# Reshaping a minibinder for the glycine cleavage system H protein

The surface this binder covers is a patch of strands and loops where a phenylalanine and exposed valines sit among acidic side chains. It belongs to the glycine cleavage system H protein from Pezizomycotina fungi, and the binder is a helical miniprotein of 84 residues.

Target: MSAAAIRVFTSLRRQAKKYTEEHEWIEVAGDGKTATIGITEYAANALGDVVFVELPAADTDVAAGETIGAVESVKSASDILCPVTGKIVEANTKLEESPKVINESPEEKGWFAKIELADPTELEGLMEKEVYLAKVEEADVES

Starting binder: SVSEEEIEEYFKEVLEEIIRIFREEGDMEEAEKRKRRFIERMEKFKDEGHEEVAEALIEVMERIFERLYRAREREEEEEEEEEQ

Predicted structure:
């Protein structure tokens, strides 16, 4: 295996989550072409008991920042904004049967949608986990 | 007297039933009837001093119905396209 092939292979395996200021996360799959989107634990906790989700339709073209769905709780609602431009390829229909999965496992089983990336460079503008957590902690102190 | 937690639990139970009736049974008329009874119960809770939570839950129920109808319209459009 050549050194160039090793670097590419290693790079594709480091698919850490990226975050938005609107409390969405995105995680690129090992193929580098698709990604999974959801809301953060902070957002799920702020919402409280989630009782309903509105999922996007598959095969929908979306632009970065466009609303792709919503989460309803007993206390509030939150729009889910797409972090990147692309085409929705799958929605997590299990959330229709069990919305509470968003509270129980927001960043794992509670994923919202999967998207085929139109422009992977858009990920460069998103926050790493440490930056996101610092912003969330700063907002809590000031409120 | 009833607590706000009990009102919220009542809401969740009614909502689960409504969603099942709407989605699985396809009985929009029965789902609407259940919504009307829920709203009537919330109005009574307002009279018992729970105005804020009752108003909030009515708003959530109404928004959820709008989303249920929107999702149904998309599903019907997809079925019509597949049949053509």
């Amino acid at each position: 295996m050549s050194a160039a092939a090793i670097r590419v292979f290693t790079s594709l395996r480091r698919q850490a989550k990226k975050y938005t200021e609107e409390h969405e996360w995105i995680e690129v799959a090992g193929d580098g072409k698709t990604a999974t989107i959801g809301i953060t634990e902070y957002a799920a906790n702020a919402l409280g008991d989630v009782v309903f989700v509105e999922l996007p339709a598959a095969d929908t073209d979306v632009a970065a920042g466009e609303t792709i769905g919503a989460v309803e709780s007993v206390k509030s609602a939150s729009d889910i904004l797409c972090p990147v431009t692309g085409k929705i390829v799958e929605a997590n229909t299990k959330l229709e049967e069990s919305p509470k999965v968003i509270n129980e496992s927001p960043e794992e089983k509670g994923w919202f949608a999967k998207i085929e990336l139109a422009d992977p460079t858009e990920l460069e503008g998103l926050m790493e986990k440490e930056v996101y957590l610092a912003k969330v902690e700063e907002a809590d102190v000031e409120s | 007297s009833v607590s706000e937690e009990e009102i919220e639990e009542y809401f969740k139970e009614v909502l689960e039933e409504i969603i099942r009736i709407f989605r699985e049974e396809g009985d929009m008329e029965e789902a609407e009837k259940r919504k009307r009874r829920f709203i009537e119960r919330m109005e009574k809770f307002k009279d018992e001093g729970h105005e804020e939570v009752a108003e909030a839950l009515i708003e959530v129920m109404e928004r959820i119905f709008e989303r249920l109808y929107r999702a149904r319209e998309r599903e019907e459009e997809e079925e019509e396209e597949e049949e053509q």

All structures and binding effects here are computed rather than measured, so they may be mistaken.

From the binder's first helix, F11, K12, L15 and I19 cover target residues V51, F52 and V74. K12 also forms a salt bridge with target D49, and R23 reaches target E96. From the third helix, L57 touches target V74, I64 and L68 meet F52, and R63, R67 and R70 pair with the acids E54 and E72. Each mutant is built on the running best and compared with it.

## R to E at position 23, R to A at position 70

Incorporating these substitutions is predicted to reduce affinity sharply. Binder R23 had donated a hydrogen bond to the backbone of target E96, and R70 had paired with target E54. The mutant has no reliable pose. Glutamate and alanine cannot do those jobs, though either loss could be responsible.

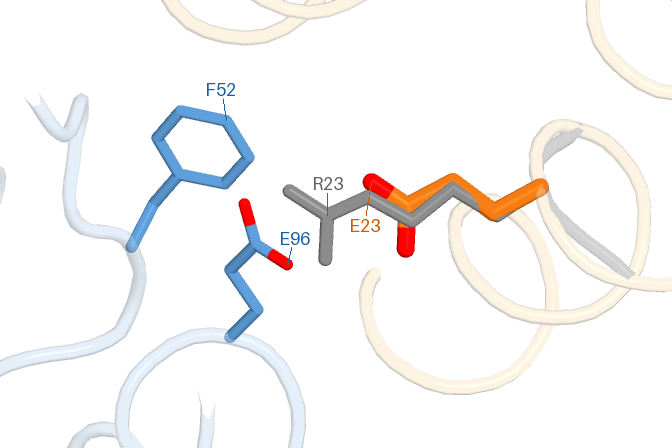
R to E at position 23, overlaid on the earlier pose near target F52 and E96, with the old side chain gray, the new one orange and target residues blue. Dashes in these pictures mark polar contacts in a single prediction; the text goes by what most predictions agree on, which may be fewer bonds.

## E to G at position 17

With this substitution, modelled binding falls far below the running best. Neither residue holds a steady target contact. Nearby, binder K12 shifts from target V74 to V51, R23 gains F52, and E8 comes close to the like-charged D49. Glycine may loosen the first helix and disturb its placement.

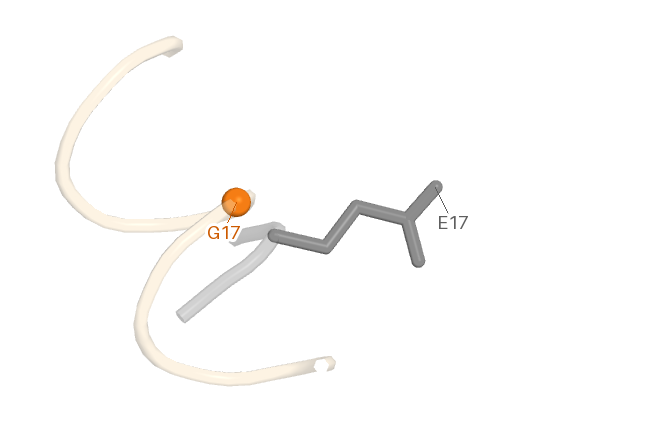
E to G at position 17, with no target residue close enough to draw.

## E to V at position 8, R to K at position 70

Predicted binding after these substitutions remains comparable. Binder V8 rests against target V74, which E8 only grazed, while L57 loses its contact there. K70 keeps the salt bridge to target E54, suggesting that either positive side chain can serve. The running best is unchanged.

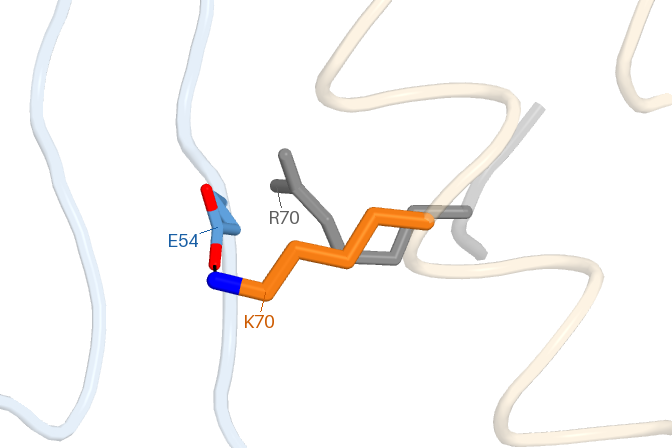
R to K at position 70, beside target E54.

## I to Q at position 19, R to K at position 63

This pair is expected to weaken binding greatly. Binder I19 had lain against target F52, and R63 had paired with target E72. No dependable pose emerges. Polar glutamine may suit the aromatic ring poorly, and lysine lacks arginine's broad hydrogen-bonding tip, but their effects cannot be separated.

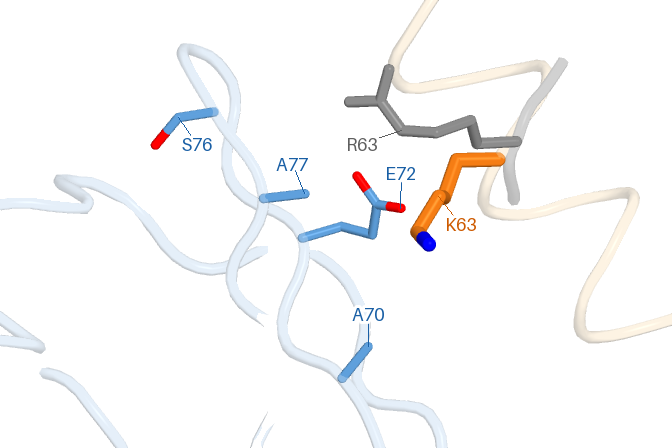
R to K at position 63, overlaid on the earlier pose near target A70, E72, S76 and A77.

## K to L at position 12

Here, computed binding deteriorates severely. Binder K12 had touched target V74 and formed a salt bridge with D49; with leucine, the binder's placement becomes uncertain. Lysine offers a greasy stem and a charged tip, and the result suggests that grease alone is insufficient.

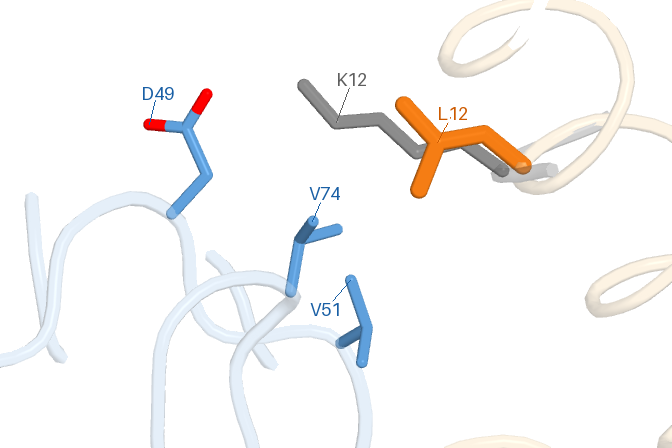
K to L at position 12, near target D49, V51 and V74.

## F to L at position 11, R to K at position 70

Binding after these substitutions is predicted to be far weaker, and no convincing pose is found. Binder F11 had spanned target V51 and V74, while R70 paired with E54. Because K70 was tolerated in an earlier mutant, suspicion falls on the smaller leucine, although it is not tested alone.

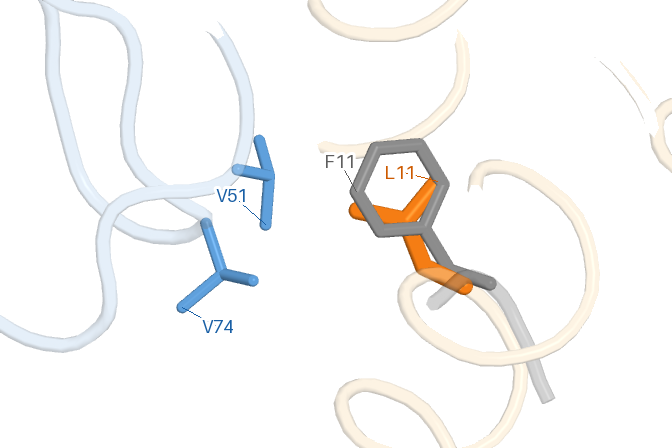
F to L at position 11, near target V51 and V74.

## R to L at position 63, I to P at position 64

Incorporating this pair is expected to cost a great deal of affinity. Binder R63 and I64 had both met target E72, with I64 also touching F52. The mutant lacks a trustworthy pose. Leucine cannot form a salt bridge and proline tends to break helices, so either could be at fault.

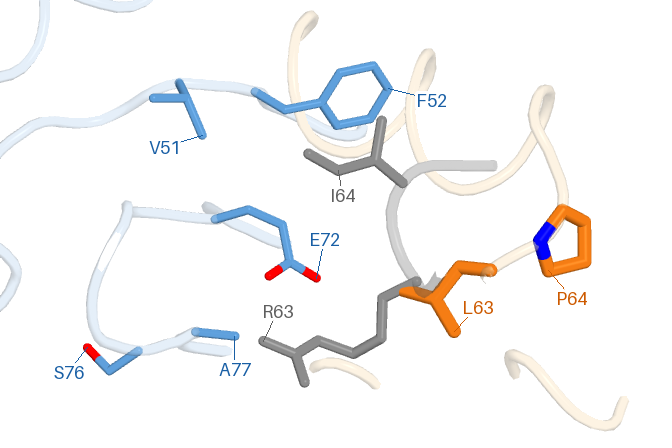
R to L at position 63 and I to P at position 64, overlaid on the earlier pose near target V51, F52, E72, S76 and A77.

## R to M at position 63, E to L at position 78

Modelled binding drops far beneath the running best, again without a settled pose. Binder E78 had only brushed target A57, whereas R63 held a salt bridge to E72. Losing that bridge to uncharged methionine is the likelier cause, though the substitutions come together.

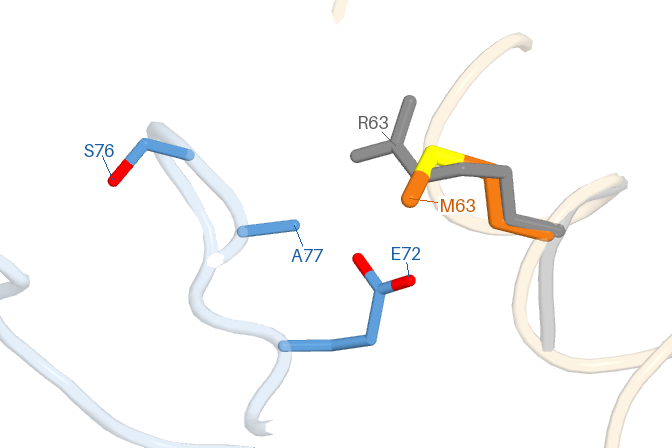
R to M at position 63, overlaid on the earlier pose near target E72, S76 and A77.

## L to W at position 15

Predicted binding after this substitution is much poorer. Binder L15 had sat against target V51, and the tryptophan mutant cannot be placed with confidence. Both residues are hydrophobic, so the bulky ring may simply not fit.

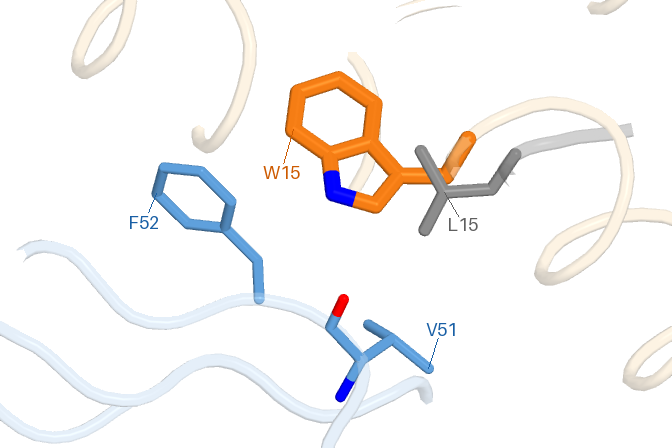
L to W at position 15, near target V51 and F52.

## L to V at position 68

This substitution is predicted to lower affinity steeply. Binder V68 still touches target F52, as leucine did, but R70 loses its bridge to target E54 and K12 slides from V74 to V51. Valine is shorter and less comfortable in a helix, which may alter how the binder sits.

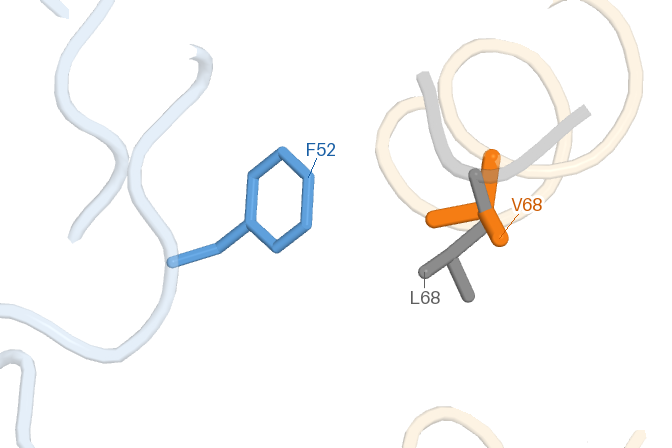
L to V at position 68, beside target F52.

## E to R at positions 73 and 75

With these substitutions, computed binding improves, and the mutant becomes the running best. Neither position in the binder's third helix has a steady target contact before or after, so contacts do not explain the gain. Replacing negative charges with positive ones may ease repulsion from this acidic target.

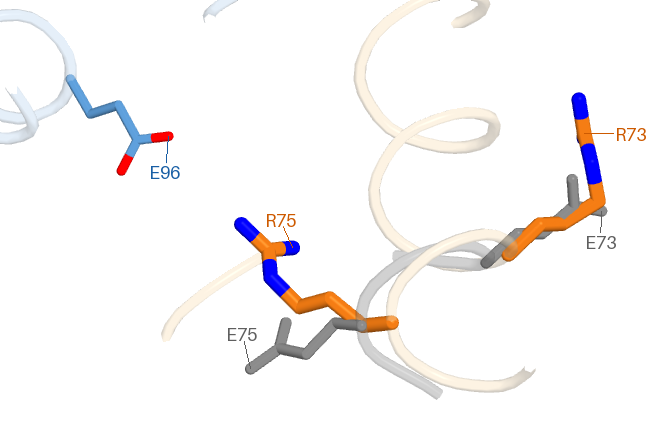
E to R at positions 73 and 75, shown with target E96.

## L to V at position 68, with R73 and R75 in place

Predicted binding after this substitution deteriorates heavily on the new background too. Valine keeps leucine's contact with target F52, but binder K12 trades its packing against D49 and V74 for V51, and R67 no longer lies against E72. A small trim again seems to unsettle the wider interface.

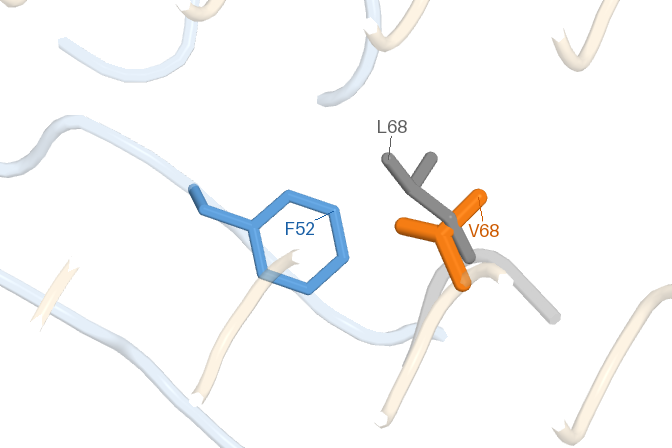
L to V at position 68, next to target F52.

## A to H at position 56

Incorporating this substitution is expected to boost affinity. Binder A56 had no steady contact, whereas histidine hydrogen-bonds to the backbone of target V74 and K75. Its longer, polar side chain probably helps by anchoring that loop. Binder K12 also shifts its packing from target D49 to V51. H56 joins the running best.

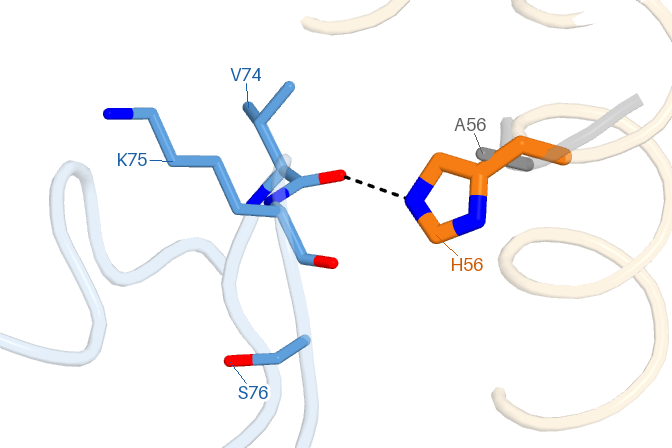
A to H at position 56, near target V74, K75 and S76.

## R to G at position 63

Modelled binding falls a long way with this substitution. Glycine scarcely reaches target E72, where arginine formed a salt bridge. Binder R67 picks up a bridge to target D79, but R23 loses its hydrogen bond to E96. Glycine may also weaken the helix, though the poor showing of every mutant lacking R63 points to arginine itself.

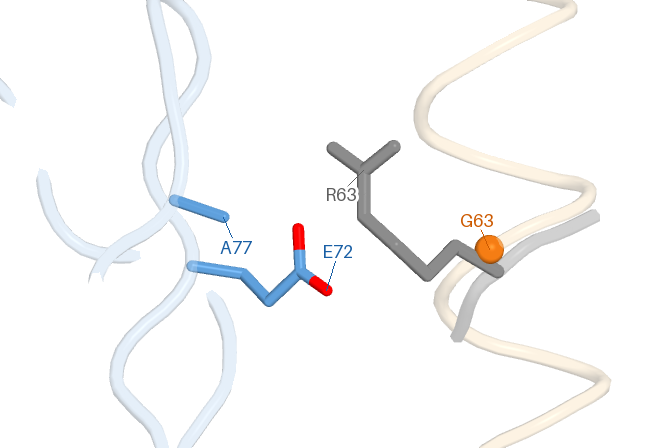
R to G at position 63, near target E72 and A77.

## D to N at position 27, E to A at position 82

Computed binding after these substitutions holds steady, and neither is kept. Binder positions 27, in a loop, and 82, near the chain's end, have no steady target contact in either form. K12 moves its packing from target V51 back to D49. Removing negative charge evidently does not help everywhere.

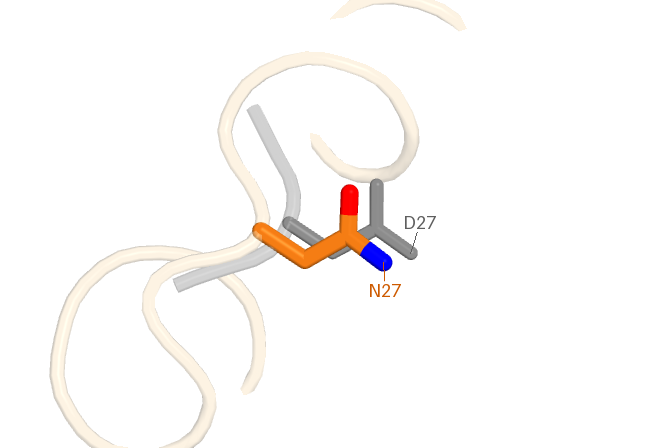
D to N at position 27, with no target residue close enough to draw.

## R to K at position 70, A to I at position 71

This pair is predicted to raise affinity, and both substitutions enter the running best. Binder I71 nestles against target F52 and E54, where alanine made no steady contact. K70 keeps the bridge to E54 and now lies along that side chain, as R67 stops doing so. Binder R74 gains a hydrogen bond to the backbone of target L55. Extra hydrophobic coverage is a plausible explanation, but I71 is never tested alone.

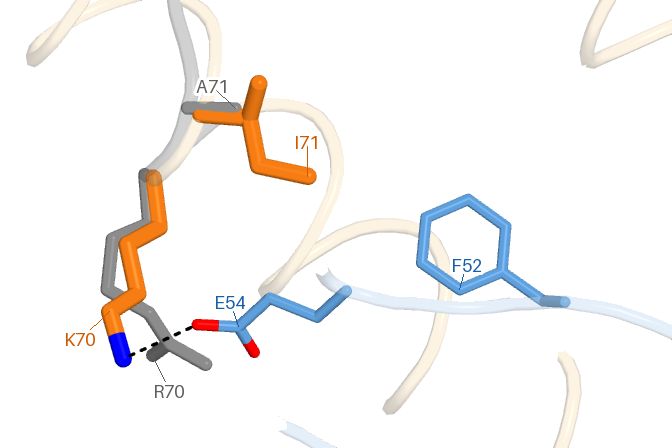
R to K at position 70 and A to I at position 71, beside target F52 and E54.

## K to M at position 12, R to N at position 74

Against the running best, expected binding deteriorates greatly. Binder M12 keeps only target V51, giving up lysine's contact with V74 and its bridge to D49. The shorter N74 loses arginine's hold on the target's L55 backbone and A57. The earlier leucine result suggests that position 12 needs its charge, but both losses may count.

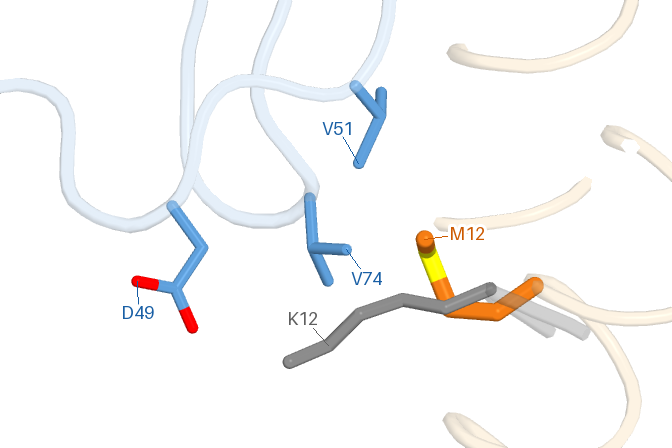
K to M at position 12, near target D49, V51 and V74.

## What this target wants from a binder

The best design carries H56, K70, I71, R73 and R75. Its interface is modelled with confidence, and its predicted binding is far better than the starting binder's.

Final binder: SVSEEEIEEYFKEVLEEIIRIFREEGDMEEAEKRKRRFIERMEKFKDEGHEEVAEHLIEVMERIFERLYKIRRRREEEEEEEEQ

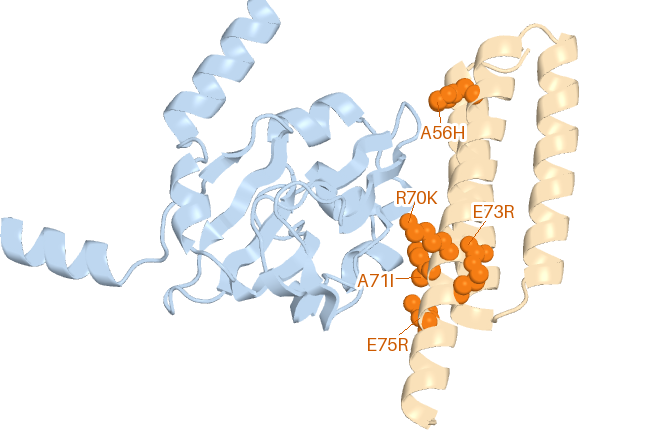
The final complex, with the target pale blue, the binder pale orange and side chains that differ from the start as orange spheres.

The predictions favor a closely fitted hydrophobic center: binder F11 and L15 against target V74 and V51, and I19, I64, L68 and I71 around target F52. Size appears to matter, with leucine preferred to tryptophan at position 15 and to valine at 68.

Around that center, they favor positive side chains facing the target's acids: K12 at D49, R63 at E72, R67 at E54 and E72, and lysine or arginine at position 70 for E54. Binder R23, H56 and R74 add hydrogen bonds to the target's backbone, and arginines at 73 and 75 help as a pair without steady contact.

The predictions argue against uncharged replacements for K12 or R63, against resizing the leucines at the center, and against glycine or proline within the binding helices, even at a position like 17 that has no steady contact with the target.